# Designing a minibinder for a Devosia DUF3572 protein

The target is the DUF3572 domain-containing protein from Devosia sp.

Target sequence: MQEKPFSSPDNAHQLHQGKILSEAGLGFLLNDPEELLRFMDISGYNPDSLRQALTSPELELAILSYFANNEPALLAMCANSGIKPSRFMSFVQNQGAGI

Starting binder sequence: SLRNQVRSLSNLVSSIGSGKYTRRQLRILFEARVDAIQFLLRRRKRAIEAGEEDEEALAANGGEILTVEEVEELEREVESLVEEFERKMA

Predicted structure:
């Protein structure tokens, strides 16, 4: 377990939860051409940079931000993945970081 | 699931010529999805070969259980879709 200067033990848990939520979002985008196009347009990713970023924290944050700022897409993704939209938004709001 | 993602890719290729997407959009969508799907198929195959897959967790999520042979079949299907895409976009 890494010692933290200011972070709580919940920081590791929050990073893990962010990965789970962003992976659900990525799966939705990969199955929805129109949403994927919109995501790439807003985020600036192109196919090559998206592939290179597939496990990066930067892409995870971009995906979380996309859904946090697009409620219809969020609701559809959450319904598809079995995630409560309130759980997603509560996580994003509690983090406050970079989104 | 990987099967559903390959099916979705096949549907995109079938939509060529329908006017739903521009040629630029089709190229962007196909390249992004093919690259991601091929990466995920390769990673899944290596995990299965190494015995590193958590079968119980996959089953609990209604997750897709695949053999190496089934992953290789999906890889061949994606390769066939690449050929079809390039033929239709020529």
């Amino acid at each position: 377990m890494q010692e933290k200067p200011f972070s709580s033990p919940d920081n590791a848990h929050q990073l893990h939860q962010g990965k789970i939520l962003s992976e659900a979002g990525l799966g939705f985008l990969l199955n929805d051409p129109e949403e994927l196009l919109r995501f790439m347009d807003i985020s600036g990713y192109n196919p090559d940079s998206l592939r290179q970023a597939l496990t990066s924290p930067e892409l995870e944050l971009a995906i979380l931000s996309y859904f946090a700022n697009n409620e219809p897409a969020l609701l559809a993704m959450c319904a598809n993945s079995g995630i409560k939209p309130s759980r997603f938004m509560s996580f994003v709001q509690n983090q406050g970081a970079g989104i | 699931s990987l099967r559903n993602q390959v099916r979705s890719l096949s549907n995109l290729v079938s939509s060529i010529g329908s006017g739903k997407y521009t040629r630029r959009q089709l190229r962007i969508l196909f390249e992004a999805r093919v690259d991601a799907i091929q990466f995920l198929l390769r990673r899944r195959k290596r995990a299965i070969e190494a015995g590193e897959e958590d079968e119980e967790a996959l089953a609990a999520n209604g997750g897709e259980i695949l053999t190496v042979e089934e992953v290789e079949e999906l890889e061949r299907e994606v390769e066939s879709l690449v050929e079809e895409f390039e033929r239709k976009m020529a």

All structures here are computed, and the effect of each substitution is inferred from a predicted interface, not measured.

## The binder's first two helices

Round 1 makes N4H+Q25L, in binder helices 1 and 2. The starting design has no reliably modelled placement, so neither old residue has known contacts. What do a histidine and a leucine do here?

Predicted affinity falls, and the starting design remains the parent sequence. The variant cannot be placed reliably either, leaving no contacts to explain the difference.

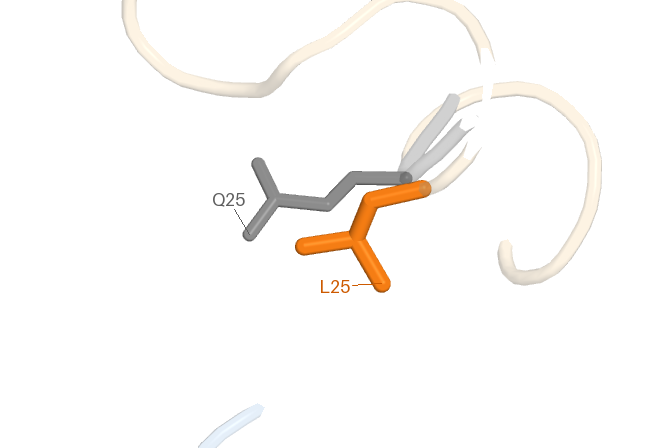
Q25L, with the old binder laid onto the new pose and no target residue near enough to draw; close-ups show old side chains gray, new ones orange and target residues blue. Dashes in these pictures mark polar contacts in a single prediction; the text counts only contacts that most of the models share.

Round 2 makes E31K in helix 2, where the glutamate likewise has no known partner. What follows from reversing its charge?

Predicted affinity rises sharply, and E31K enters the parent sequence. The binder now has a defined position, with K31 resting against target P47. The next target residue is the acidic D48, so a plausible reading is that lysine suits a neighbourhood that repelled glutamate.

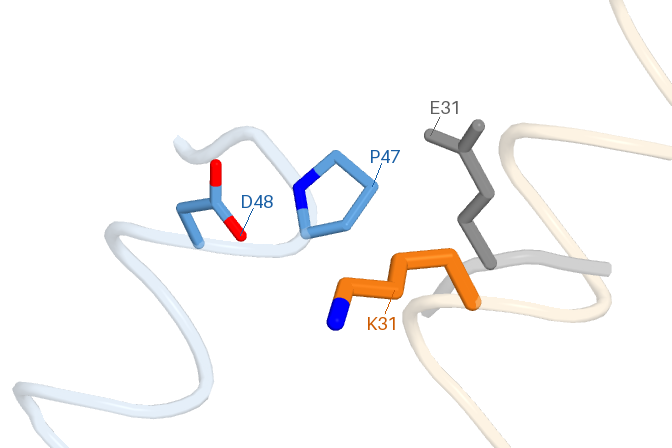
E31K with target P47 and D48.

## Helix 3 and other binder sites

Round 3 makes R7K+A57L+I65E, in helix 1, helix 3 and a loop, respectively. None of the old residues touches the target consistently. Does changing them matter?

The modelled interface improves, and all three are carried forward. K7 and E65 still have no consistent partner, while L57 lies against target I20 and E23. Leucine probably reaches nonpolar surface that alanine was too short to cover, though its contribution is not isolated.

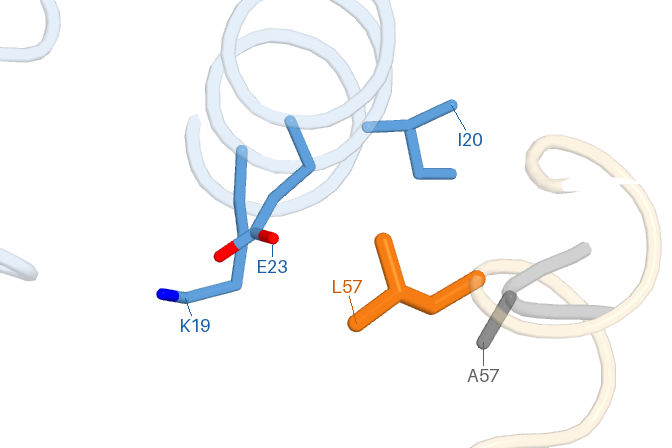
A57L with target K19, I20 and E23.

Round 4 makes D35P+E56N+L57V. Binder D35, in helix 2, touches target R51 and sits near the like-charged D48. In helix 3, E56 hydrogen-bonds to target H16 and touches H16 and I20, while L57 meets I20 and E23. How does this combination fare?

It is expected to be a weaker binder and is dropped. P35 still touches R51, and N56 stays against H16 and I20, but the hydrogen bond goes and V57 loses consistent contact. Binder R33 also leaves target P33, and F39 and R42 leave R51. Shorter side chains may pull helix 3 out of reach, while proline may distort helix 2.

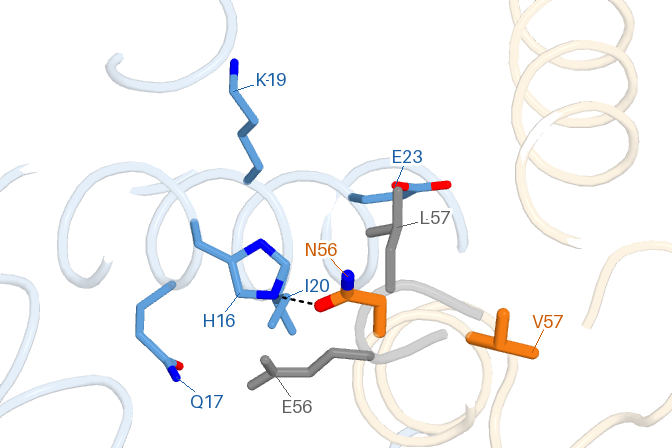
E56N and L57V with target H16, Q17, K19, I20 and E23.

## The face of helix 2 and its flanking loops

Round 5 makes D35N alone. The binder's aspartate lies against target R51 and close to D48. What happens when it keeps its shape but loses its charge?

Predicted affinity is much lower, and D35 stays. The binder can no longer be placed reliably. Attraction to R51 may outweigh repulsion from D48, which would also fit the result with the uncharged proline.

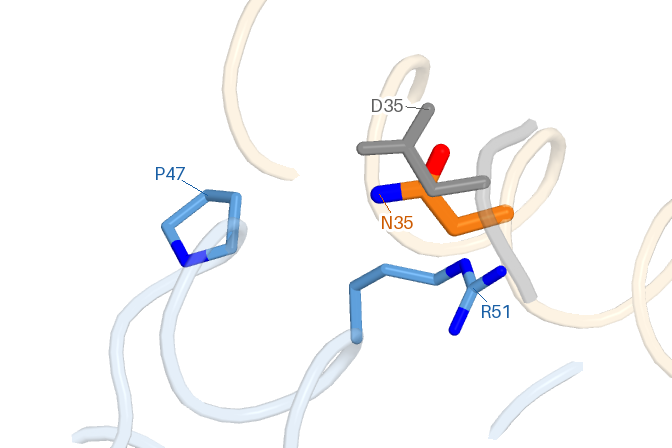
D35N, laid onto the earlier design's pose, with target P47 and R51.

Round 6 makes A36R in helix 2, where the binder's alanine touches target L30. What does a long, charged side chain do there?

The modelled interface deteriorates severely, with no dependable binding position, and A36 is retained. Alanine probably fits a tight, nonpolar space where arginine would clash or bury its charge.

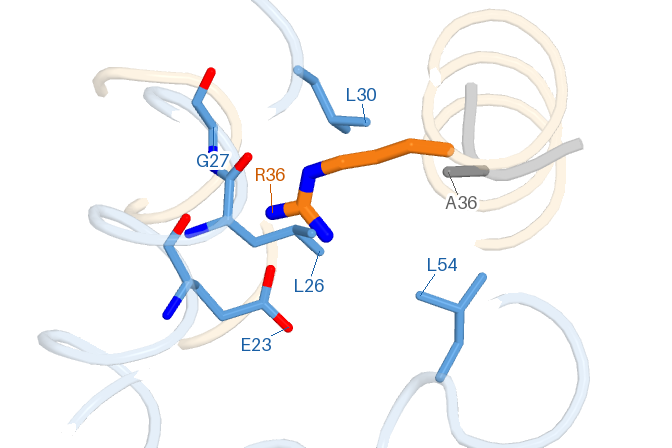
A36R, laid onto the earlier design's pose, with target E23, L26, G27, L30 and L54.

Round 7 makes S8H+Y21R+F39Q. In helix 1, S8 touches target N31 and hydrogen-bonds to its backbone. The loop residue Y21 rests on target P33 and E34, and F39 in helix 2 covers R51, L54 and T55. How do the replacements compare?

The variant is expected to be a far weaker binder and is discarded. With no trustworthy placement, the cause is uncertain. Histidine may crowd the serine's site, and losing two aromatic rings may remove broad contact surfaces.

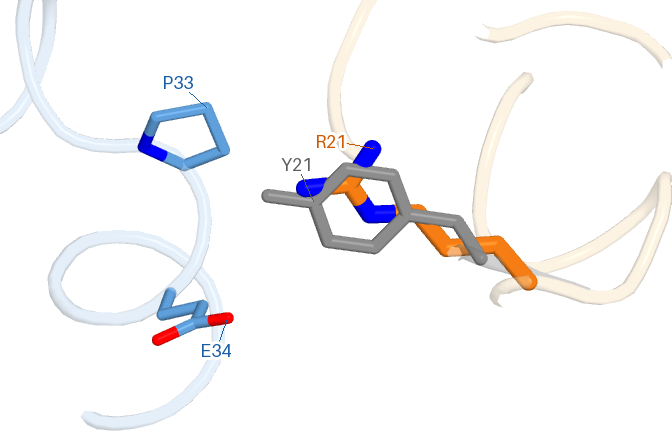
Y21R, laid onto the earlier design's pose, with target P33 and E34.

Round 8 makes L29I+D35N+D54E. Binder L29, in helix 2, meets target P33, L36 and L37. D35 sits by R51 and D48, and the loop residue D54 touches and hydrogen-bonds to H16. What do three chemically similar replacements do?

Predicted affinity falls steeply, so the parent sequence stands. I29 keeps P33 and L37 but misses L36, and E54 loses H16. N35 touches R51 and hydrogen-bonds to the backbone of P47, while binder Q5 and S8 lose their hydrogen bonds to N31. D35N was very costly alone, so the other two substitutions cannot be judged separately.

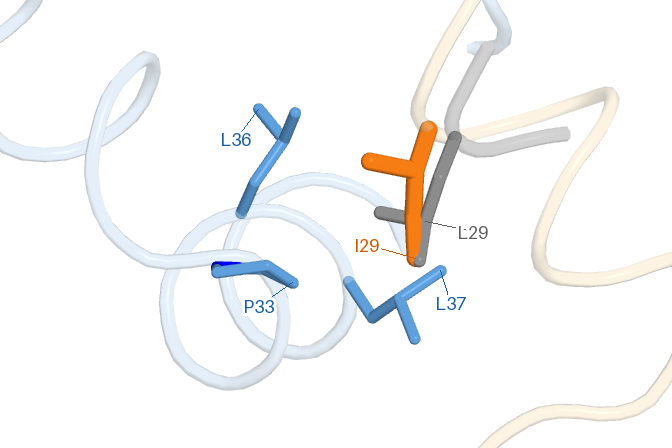
L29I with target P33, L36 and L37.

## The target's L30 and H16 regions

Round 9 makes R33K+E56R. Binder R33, in helix 2, hydrogen-bonds to the backbone of target L30 and touches L30, P33 and L36. E56 lies on H16 and I20, hydrogen-bonding to H16. What is the effect of one charge kept and one reversed?

Predicted affinity is essentially unchanged, and neither substitution is adopted. K33 retains the backbone bond and the L36 contact, while R56 has no consistent partner. Also gone are a salt bridge from binder K31 to target D48, the D54 bond to H16 and the L57 contact with I20. These losses do not explain the level outcome, but suggest that the individual contacts are dispensable.

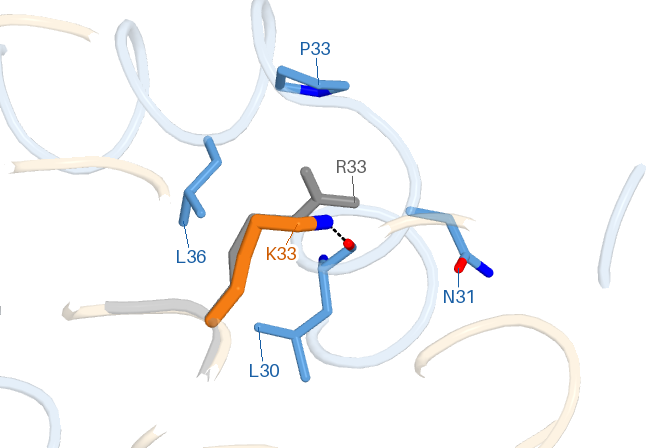
R33K with target L30, N31, P33 and L36.

Round 10 makes Q25F+E56D+L57Y. Binder Q25 touches target L37, E56 engages H16 and I20, and L57 meets I20 and E23. What comes of two aromatic rings and a shorter acid?

Predicted affinity is far lower, and the variant is set aside. It has no reliable placement. Either ring could be too bulky for its site, but no single substitution can be blamed.

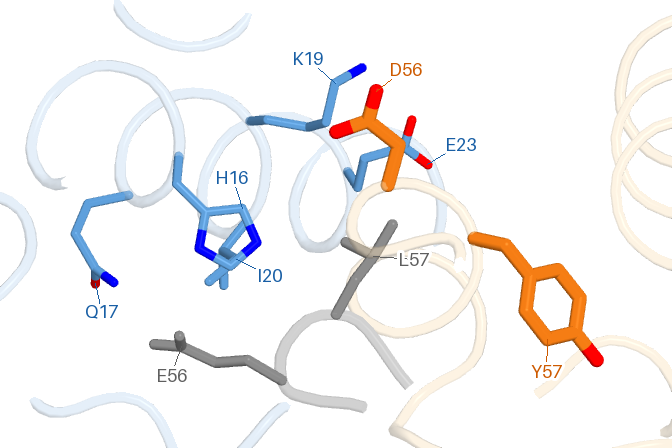
E56D and L57Y, laid onto the earlier design's pose, with target H16, Q17, K19, I20 and E23.

Round 11 makes R33M+R42E, both in helix 2. R33 has its backbone bond to target L30 and its contacts with L30, P33 and L36, while R42 sits near the like-charged R51. How does the binder fare without these arginines?

Predicted affinity rises, and both substitutions join the parent sequence. M33 gives up the hydrogen bond but keeps all three contacts, and E42 has no consistent partner. Binder S8 switches its backbone partner from target N31 to L30, and the K31 salt bridge to D48 disappears. Methionine may suit the nonpolar patch better than arginine or lysine, and removing R42 may relieve repulsion. Their shares of the gain are unknown.

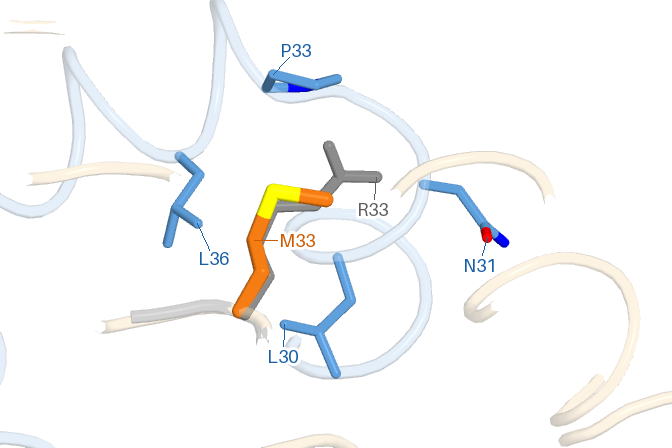
R33M with target L30, N31, P33 and L36.

## Around the edges of the interface

Round 12 makes N4F+Y21T. Binder N4 only grazes target N31, and Y21 now rests on E34. What happens when one site gains a ring and another loses one?

The modelled interface deteriorates badly, leaving the binder's position unresolved, and the parent sequence is kept. Both variants lacking Y21 do very poorly, which suggests that its ring matters. However, each carries other changes, and both variants altering N4 also fare worse.

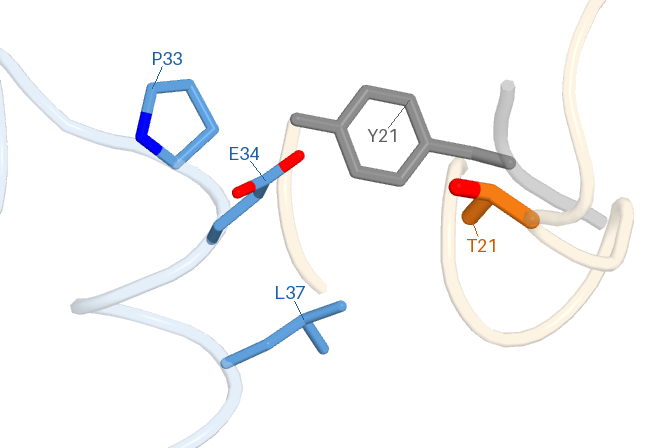
Y21T, laid onto the earlier design's pose, with target P33, E34 and L37.

Round 13 makes K20Y+L29F+E56L. The binder's loop residue K20 forms a salt bridge with target E34, and L29 meets P33, L36 and L37. E56 now touches H16 and I20, hydrogen-bonds to Q17 and forms a salt bridge with R87. How do more hydrophobic side chains compare?

This is expected to be a much weaker binder and is not kept. Y20 only brushes E34, F29 touches P33 alone, and L56 lies against Q17, I20 and R87 without polar bonds. Binder Q5 and S8 lose interactions with N31, and Y21 leaves E34, although Q5 gains G27 and K31 regains D48. The loss of both original salt bridges and a poorer fit at position 29 are plausible causes.

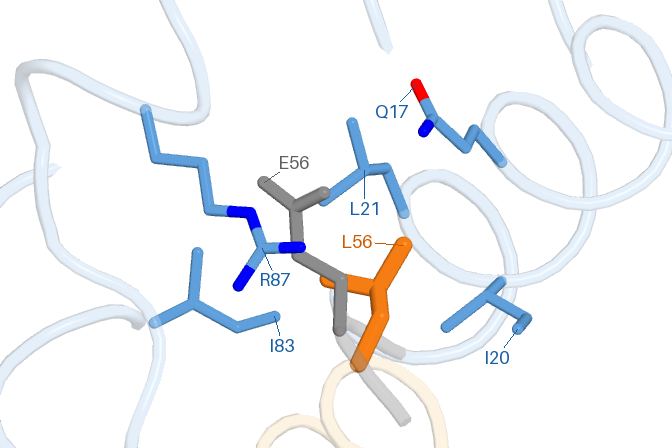
E56L, with the old binder laid onto the new pose, beside target Q17, I20, L21, I83 and R87.

Round 14 makes R43Y in helix 2, where the binder's arginine forms a salt bridge with target E23. What does tyrosine do in its place?

Predicted affinity holds about level, and R43 stays. Y43 hydrogen-bonds to target K19 instead. Either the new bond compensates, or neither interaction contributes much.

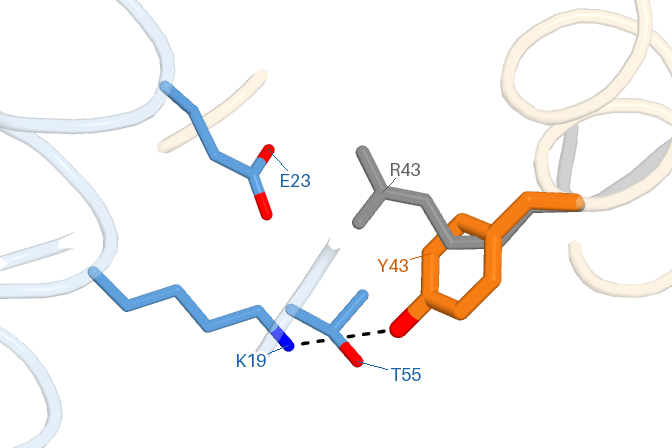
R43Y with target K19, E23 and T55.

Round 15 makes S1M+Q25S+L57Q. Binder S1, at the chain's tip, brushes target N31, while Q25 touches L37 and L57 meets I20 and E23. Which way does this set move the prediction?

Predicted affinity is lower, so the parent sequence is unchanged. M1 reaches target G27, but S25 scarcely meets L37 and Q57 keeps only I20. Binder D35 moves away from D48 and forms a salt bridge with R51, which K31 also approaches despite their like charges. K20 loses its bridge to E34, and E56 leaves H16. Thinner coverage at positions 25 and 57 may contribute, though the scattered shifts obscure the cause.

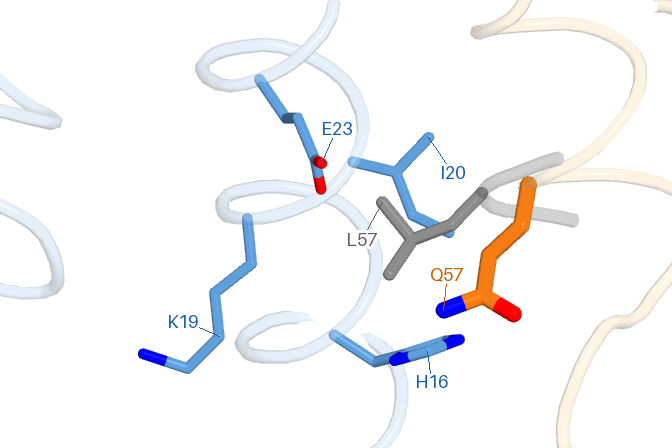
L57Q with target H16, K19, I20 and E23.

Round 16 makes R43E, replacing the binder arginine paired with target E23. What does a charge reversal do at this site?

The modelled interface is about as good as before, and the substitution is not adopted. E43 sits near the like-charged E23 at no evident cost. Since arginine, tyrosine and glutamate perform alike, this salt bridge probably adds little, perhaps because water screens the charges.

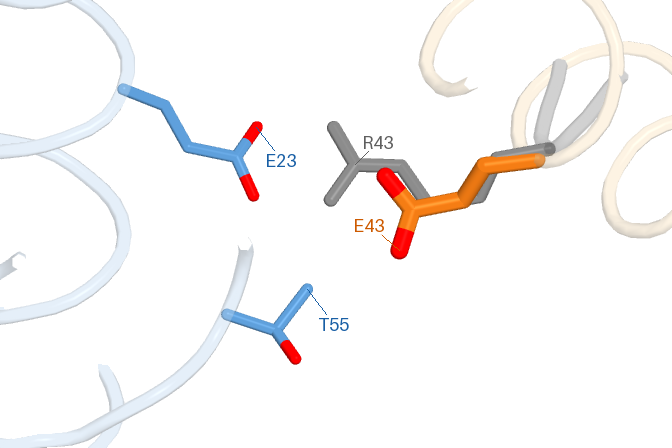
R43E with target E23 and T55.

## What this target wants from a binder

The best design comes from round 11 and carries R7K+E31K+R33M+R42E+A57L+I65E. It has a confidently modelled interface and is expected to be a far stronger binder than the starting design.

Final binder sequence: SLRNQVKSLSNLVSSIGSGKYTRRQLRILFKAMVDAIQFLLERRKRAIEAGEEDEELLAANGGEELTVEEVEELEREVESLVEEFERKMA

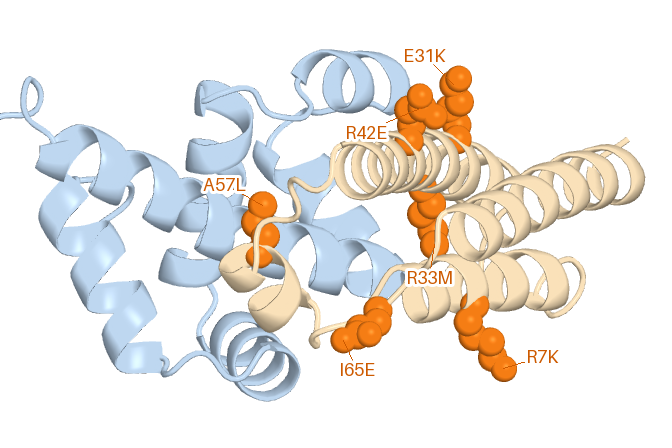
The final complex, with the target pale blue, the binder pale orange and side chains that differ from the start shown as orange spheres.

The predictions favor a largely nonpolar face on binder helix 2. L29 and M33 cover the target patch formed by L30, P33, L36 and L37, with a small A36 against L30 and F39 over R51, L54 and T55. I28 and A32 meet M40 and P47, though neither was varied. Single substitutions give the clearest preferences: lysine over glutamate at binder position 31, aspartate over asparagine at 35, and alanine over arginine at 36.

Around this core, the predictions more tentatively favor binder Q5 and S8 beside target L30 and N31, K20 and an aromatic Y21 at E34, Q25 on L37, and leucine at 57 against I20. Binder D54 and E56 add polar bonds to H16, Q17 and R87, but appear less essential, and position 43 tolerates either charge.

The changes to avoid, on these predictions, are an acid at binder position 31, loss of the acid at 35 and a bulky charged residue at 36. With less certainty, they also disfavor a positive charge at 42, near target R51, and replacing the leucines at 29 and 57 or the rings at 21 and 39.